Recognition of a Sphingomonadaceae transcriptional regulator by a nanobody

The target is a transcriptional regulator from Sphingomonadaceae, or possibly one domain of it: MAQDDQAPIAAHALQLALKAAGDNQSELARVCGCSQGAVWQMLNKPQPRLSHLYVLKVEQAYGIPRHLLRPDIYPRPIEAVQTDQVQAA

The starting binder is a nanobody, numbered sequentially along its chain: QVQLQESGGGLVQPGGSLRLSCAASGSTSGIKTMGWYRQDPGKGRELVALIHSGDFTYYAGSVKGRFTISRDNAKNTVYLEMSSLKPEDTAVYYCNAFARLRSGGLGDFWGQGTQVTVSS

This is the structural model for those sequences.
């Protein structure tokens, strides 16, 4: 099986979000506007990733870019145009 | 506003090493994430390596084990140590910063790029 062993960037970005929340799932839940149980479920899935519902909230709260949290939804543009700010959804 | 200046690019033989530097200036206190992207002509910018303020790092699979990103917070400077360079690493390398602005919004800032050429 010729599979890459690289972990998905989204799983690394979710761990960064938890680290930014002080390794406190309840604090990450508060930032997301969800339950601590929902945070636990995201972290414990076979392929952990932040739910699309919380990407922009986490980006705003912690400065973790959306294209890291969910590259499948928010890919980096081909021409990386400078913007003065990133708008919240 | 944040200004980024890359340096350290150049021509190197396969297997060689280079160290890129990216000095940030201006309103740098809001920087949360810095990183390196690279671009071939006519293609999009590919993420190479990234460092967040809490020392979280990420590396693209194609460079993991060969490249190391680091930061000197006192100098607001990010480094990319590149080793075991291959011809496919040839690209313009761009520094990127993702930062909280005084307005409370987020800004995405880029340097002008530095050329890395790996050729025998």
């Amino acid at each position: 099986m010729a599979q890459d062993d690289q972990a998905p960037i989204a799983a690394h970005a979710l761990q960064l979000a938890l680290k930014a929340a002080g390794d406190n799932q309840s604090e990450l839940a508060r930032v997301c506007g969800c339950s601590q149980g929902a945070v636990w479920q995201m972290l414990n899935k076979p392929q952990p990733r932040l739910s699309h519902l919380y990407v922009l909230k986490v980006e705003q709260a912690y400065g973790i870019p959306r294209h890291l949290l969910r590259p499948d939804i928010y890919p980096r543009p081909i021409e990386a145009v400078q913007t003065d700010q990133v708008q919240a959804a | 506003q944040v200004q980024l200046q890359e340096s350290g690019g150049g021509l190197v033989q396969p297997g060689g090493s280079l160290r890129l530097s990216c000095a940030a200036s201006g309103s740098t206190s809001g920087i949360k994430t810095m990183g390196w992207y690279r671009q071939d002509p006519g293609k999009g910018r590919e993420l190479v390596a990234l460092i967040h303020s809490g020392d979280f790092t990420y590396y693209a699979g194609s460079v993991k084990g060969r490249f190391t990103i680091s930061r000197d917070n006192a100098k607001n400077t990010v480094y990319l140590e590149m080793s075991s360079l291959k011809p496919e690493d040839t690209a313009v390398y761009y520094c990127n910063a993702f930062a909280r602005l005084r307005s409370g919004g987020l800004g995405d800032f880029w340097g002008q790029g530095t050329q890395v050429t790996v050729s025998s």

All structures and binding effects described here come from computed models of the complex, and none has been measured.

In the first round, G54L+G105N is predicted to render the binder more potent than the starting design. Neither glycine has a steady partner. The new L54 in CDR2 grazes target A20, and N105 in CDR3 grazes target Q60. The pose also shifts, bringing binder Y37, Y58 and L106 against target H67, L68 and Q60, respectively. The gain may owe more to this reseating than to either side chain. Both edits pass into the running best.

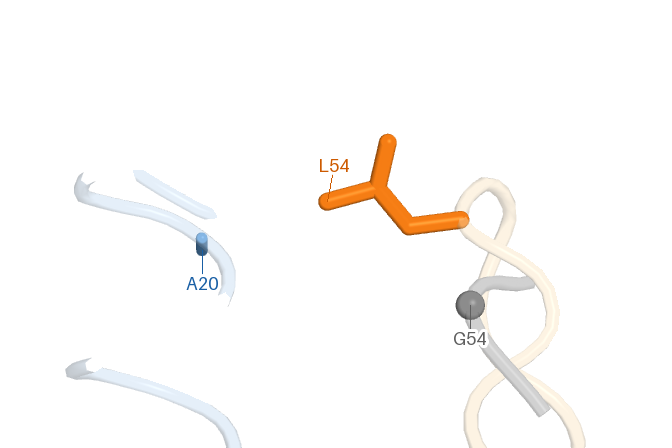
G54L beside target A20, with the old side chain in gray, the new one in orange and the target in blue. Dashes in these pictures mark polar contacts in a single prediction; a bond that most other predictions lack is treated as absent in the text.

Following L54I+F98R, the target is expected to be bound worse than by the running best. Binder I54 sits more firmly on target A20. In CDR3, F98 lies across target E59, G63 and P65; arginine adds a salt bridge to E59 and a hydrogen bond to the G63 backbone, which loses its bond to binder T33. The new polar links may not repay their desolvation cost, though either edit could be responsible.

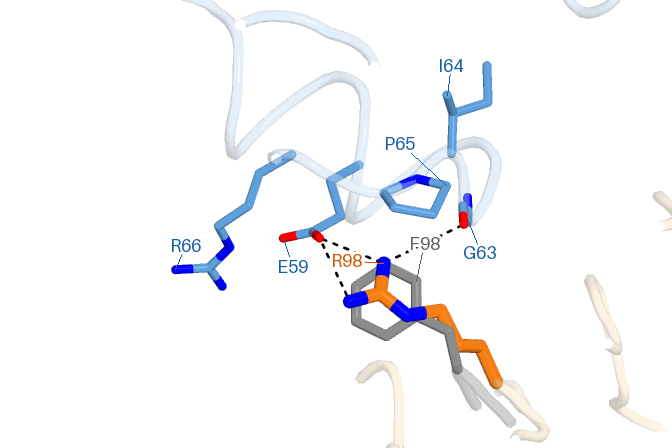
F98R among target E59, G63, I64, P65 and R66.

Relative to the running best, L106D is predicted to bind far worse. This CDR3 leucine rests on target Q60, whereas aspartate places a negative charge near target E59. The binder shifts, and its T33, Y37 and Y58 lose contacts. Repulsion between carboxylates, added to the loss of nonpolar surface, is the likely cause.

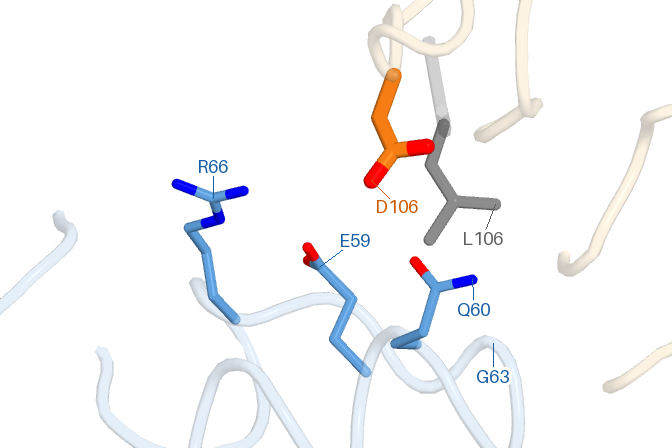
L106D near target E59, Q60, G63 and R66.

For modelled binding to the target, F98Y+F109W is harmful. Binder Y98 hydrogen-bonds to target E59 and reaches H67 but leaves G63, while W109 gives up a faint contact with target D84. In the altered pose, binder Y37 gains a bond to target R76, but Y58 parts from target L68 and T33 from target G63. The added hydrogen bonds apparently do not compensate for the disturbed fit.

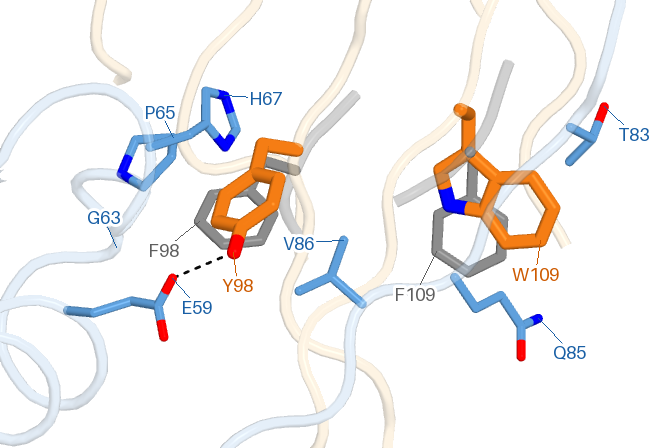
F98Y+F109W with target E59, G63, P65, H67, T83, Q85 and V86.

F98W alone appears detrimental to predicted binding. Tryptophan retains the phenylalanine's contacts with target E59, G63 and P65 and adds H67, yet the binder moves and loses contacts at T33, Y58 and L106. The larger ring may fit locally only by displacing other parts of the interface.

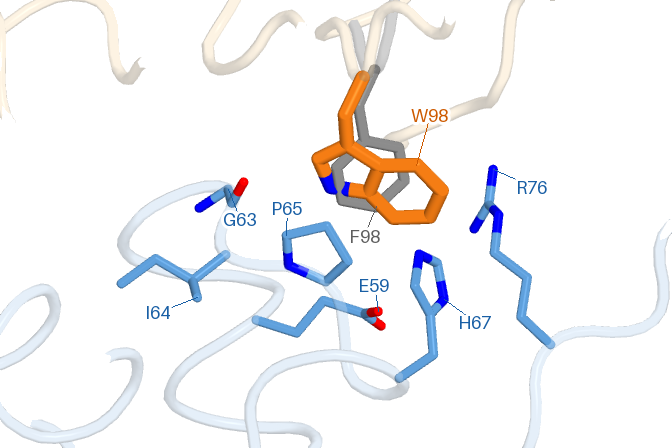
F98W among target E59, G63, I64, P65, H67 and R76.

G104D+D108H is predicted to leave the binder about as potent as the running best. Binder position 104 keeps its hydrogen bond to target Q60, a backbone interaction that aspartate can also supply. Further along CDR3, H108 meets target P65, P77 and I78, where D108 has no steady partner. The extra contact brings no evident net gain, and the pair is not kept.

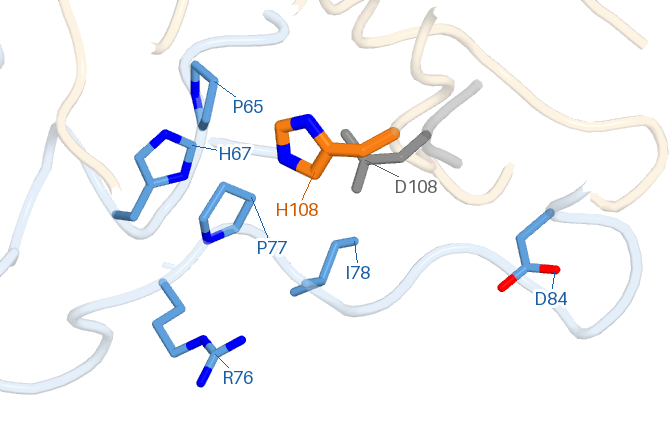
D108H with target P65, H67, R76, P77, I78 and D84.

Following H52F+L106Y, binding is expected to be weaker than with the running best. In CDR2, H52 hydrogen-bonds to the backbone of target Y62; phenylalanine cannot, and leans on target L16, I64 and L68 instead. Binder Y106 extends from target Q60 onto E59 and G63, while Y37 and Y58 lose packing. The missing hydrogen bond is a plausible cost, but this round does not separate the edits.

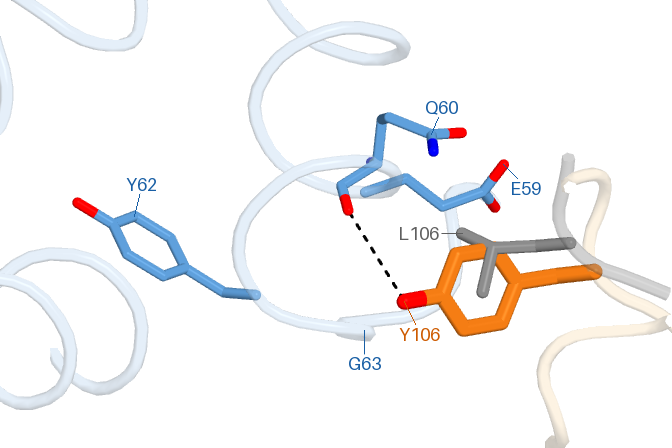
L106Y beside target E59, Q60, Y62 and G63.

Relative to the running best, R100Y+G104T binds worse in the models. Binder Y100 preserves the arginine's bond to the target Q60 backbone and also engages G63. T104, however, loses the glycine's backbone bond to Q60, and binder Y37 exchanges target H67 for R76. A beta-branched residue may distort this part of CDR3, although the tyrosine could equally drive the shift.

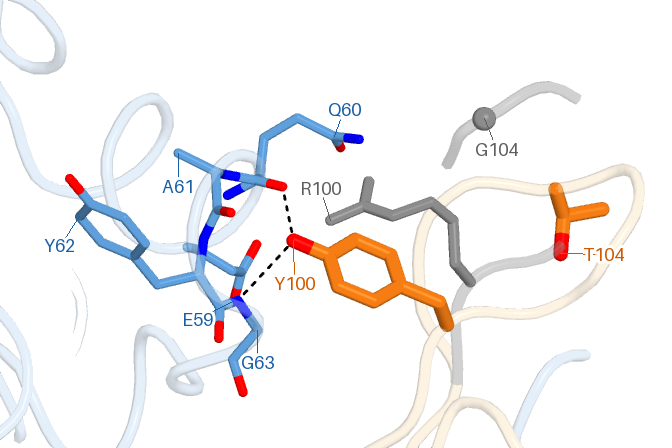
R100Y+G104T along target E59, Q60, A61, Y62 and G63.

For predicted binding, Y58R+L106F is severely harmful. In the running best, Y58 of CDR2 lies against target H12 and L68, and L106 against target Q60. The variant cannot be placed reliably on the target, so its contacts are unknown. A charge beside the nonpolar L68 could be unfavorable, but that is only a chemical inference.

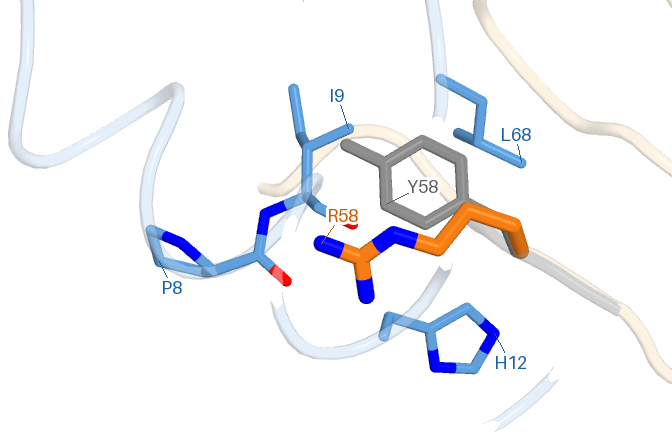
Y58R laid onto the earlier design's pose, with target P8, I9, H12 and L68.

Y58I appears strongly beneficial to computed binding. Tyrosine spans target H12 and L68, whereas isoleucine settles against I9, H12 and A13 on one face of a helix. As the pose adjusts, binder F56 moves off target K19 onto H12 and Q15, and the backbone of binder G61 bonds to target D5. A wholly nonpolar side chain seems to suit this surface, even with the bond from binder T33 to target G63 gone. Y58I joins the running best.

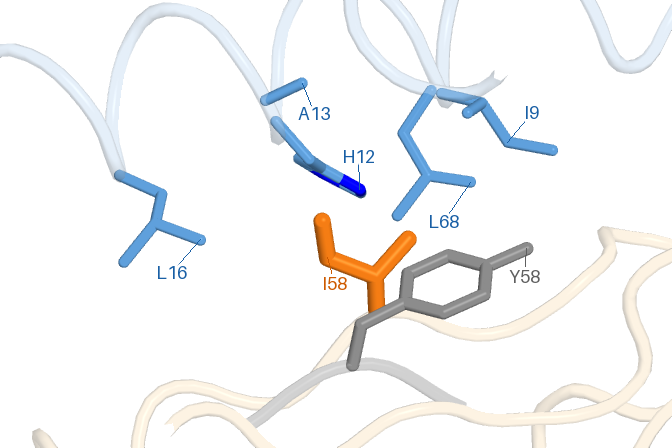
Y58I among target I9, H12, A13, L16 and L68.

F56L+R102S is predicted to render the binder less potent than the running best. The F56 ring in CDR2 covers target H12, Q15 and L16, while leucine reaches only L16 and K19. Binder position 102 has no steady contact in either form. Reduced coverage of the helix is the simpler explanation, though an indirect effect of the serine remains possible.

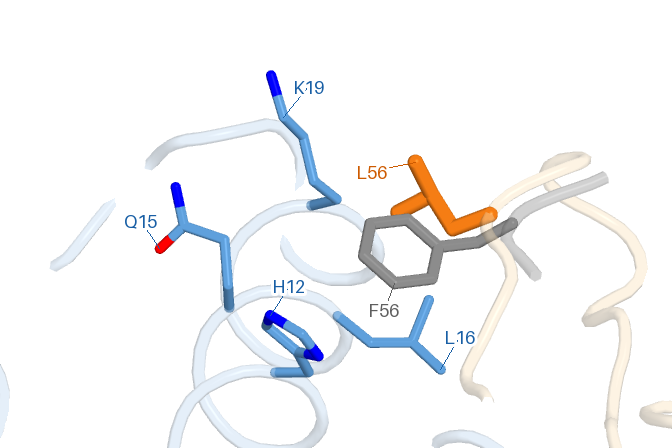
F56L against target H12, Q15, L16 and K19.

Following L54Q+I58F, the target is expected to be bound about as well as by the running best. Binder F58 gives up target I9, retains H12 and A13, and adds L16 and L68. Binder Q54 touches target L16 in place of the leucine's contact with A20. The edits may both be neutral or may offset each other, and the running best is unchanged.

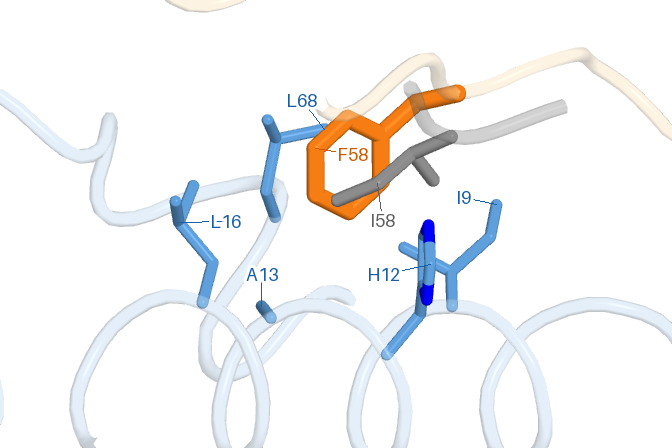
I58F among target I9, H12, A13, L16 and L68.

Relative to the running best, N96Q+L106R is computed to bind far worse. Binder position 96 has no steady partner before or after. L106 covers target E59, Q60 and G63, but arginine brings its positive charge close to target R66, and the pose moves. With both E59 and R66 nearby, this site may repel either sign of charge, although a contribution from N96Q cannot be excluded.

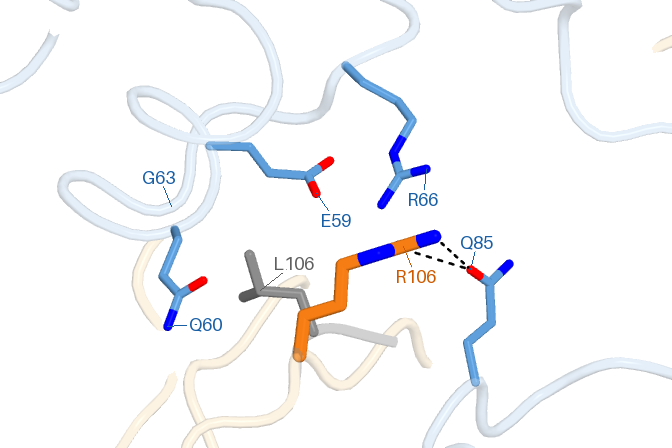
L106R near target E59, Q60, G63, R66 and Q85.

For modelled binding, L106F alone is inconsequential. Phenylalanine covers the same target E59, Q60 and G63 as leucine. Elsewhere, binder Y37 and W110 pick up target P77 and L50 picks up P65, while Y37 stops leaning on R76. Leucine is retained, and the tolerance for phenylalanine suggests that arginine is the main problem in Y58R+L106F.

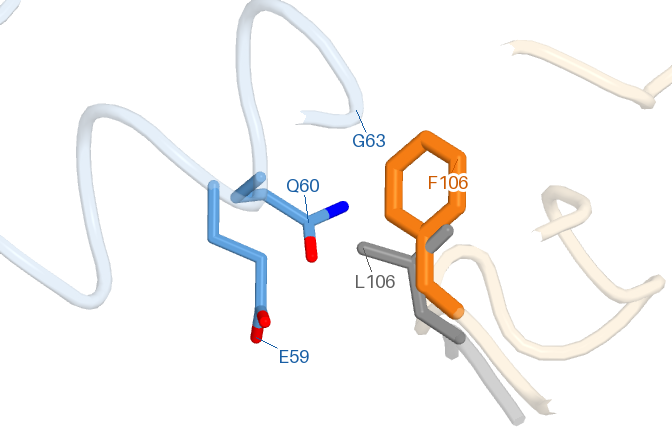
L106F against target E59, Q60 and G63.

I58F+L101Q appears beneficial to predicted binding. Binder F58 again trades target I9 for L16 and L68 while holding H12 and A13, and so bridges two helices. In CDR3, Q101 drops the leucine's marginal contact with target V86. Binder L54, present this time, gains target L16. The contrast with L54Q+I58F could reflect the value of that leucine or a benefit of Q101 that the contacts do not explain. Both edits enter the running best.

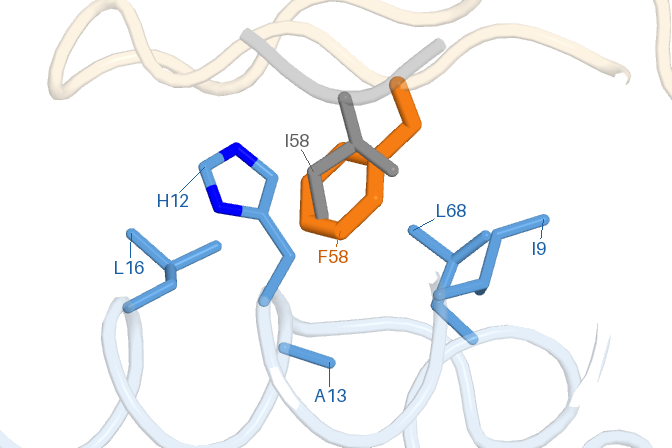
I58F with target I9, H12, A13, L16 and L68.

On this new background, L106F is predicted to leave the binder about as potent as the running best. The ring stays on target Q60 and G63 but lacks the leucine's contact with E59. Either nonpolar side chain seems adequate here, and leucine again stays.

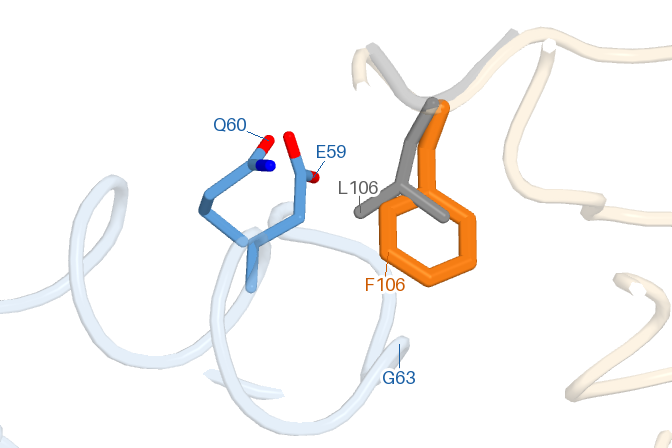
L106F beside target E59, Q60 and G63.

Following H52F alone, the target is expected to be bound far worse than by the running best. Histidine both touches target L16 and hydrogen-bonds to the Y62 backbone. Phenylalanine keeps L16 and adds G63 and I64, but forfeits the bond. The binder shifts, pulling its L50 off target L68 and its L54 off L16, although T33 regains its bond to target G63. The histidine probably acts as a directional anchor that holds CDR2 in register.

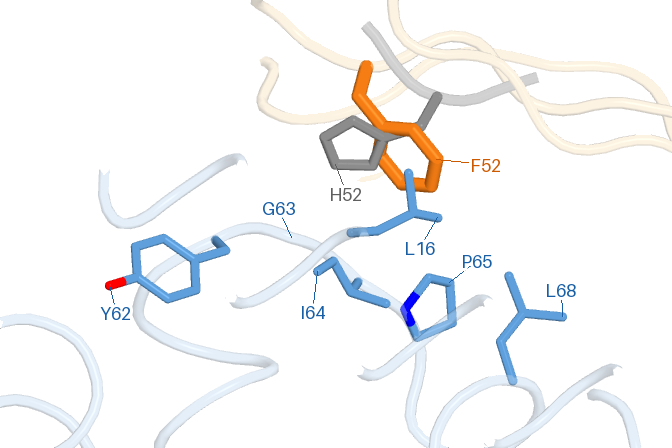
H52F among target L16, Y62, G63, I64, P65 and L68.

Relative to the running best, F58Y is predicted to bind far worse. With only a hydroxyl added, the ring leaves target H12, A13 and L16 and rests on I9 and L68. Binder F56 loses target Q15, and binder G61 loses its bond to target D5. The likely reason is that the site occupied by phenylalanine lacks room or a partner for the hydroxyl, which agrees with the large predicted gain from Y58I.

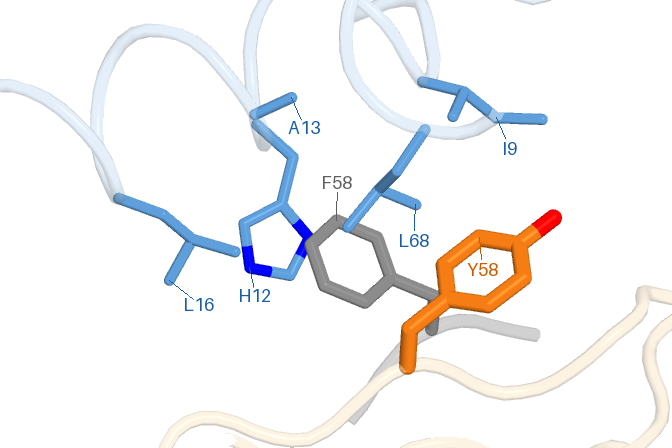
F58Y among target I9, H12, A13, L16 and L68.

For computed binding, G104Y is inconsequential. The binder's backbone bond to target Q60 persists, and the ring finds no steady contact of its own. As with G104D, a side chain seems acceptable here when the main chain keeps its link. The edit is not carried forward.

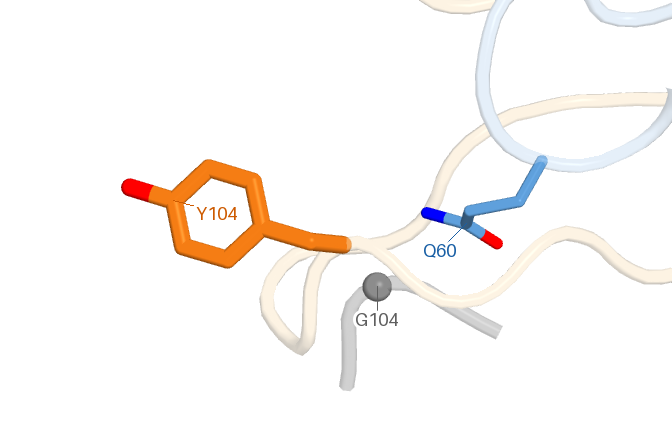
G104Y beside target Q60.

The best design overall carries G54L+Y58F+L101Q+G105N, has a confidently modelled interface, and is predicted to bind far better than the start: QVQLQESGGGLVQPGGSLRLSCAASGSTSGIKTMGWYRQDPGKGRELVALIHSLDFTFYAGSVKGRFTISRDNAKNTVYLEMSSLKPEDTAVYYCNAFARQRSGNLGDFWGQGTQVTVSS

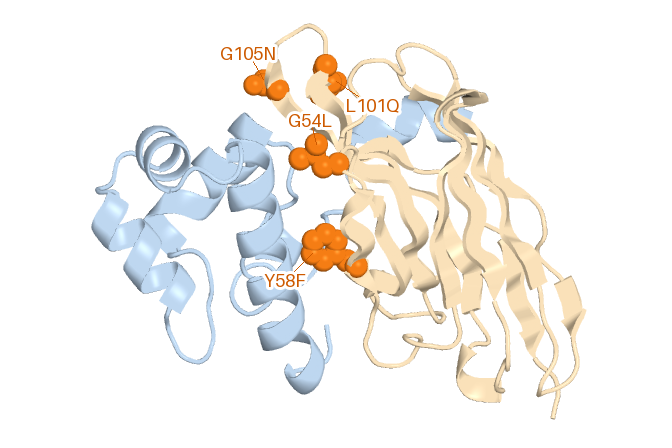
The final complex, with the target in pale blue, the binder in pale orange and the side chains that differ from the start as orange spheres.

The predictions favor a binder whose CDR2 lays nonpolar side chains along the target helix from I9 to A20. Binder position 58 is the clearest case: phenylalanine or isoleucine suits it, tyrosine does far worse, and arginine is probably unsuitable. Beside it, the best design has the aromatic F56 over target H12, Q15, L16 and K19, and L54 on L16 and A20, though both preferences rest on paired edits. Within this patch, binder H52 is best left as histidine, able to hydrogen-bond to the target Y62 backbone.

Against the target stretch from E59 to P65, the predictions favor phenylalanine at binder position 98 over larger or more polar replacements, and leucine or phenylalanine at 106, with charge of either sign avoided there. Binder R100 and the backbone at 104 hold target Q60, while framework Y37 bonds to target H67. Position 104 accepts varied side chains provided its bond survives. The bond from binder T33 to target G63 is dispensable, and extra bulk or new polar links are generally not favored when they unseat the contacts around them.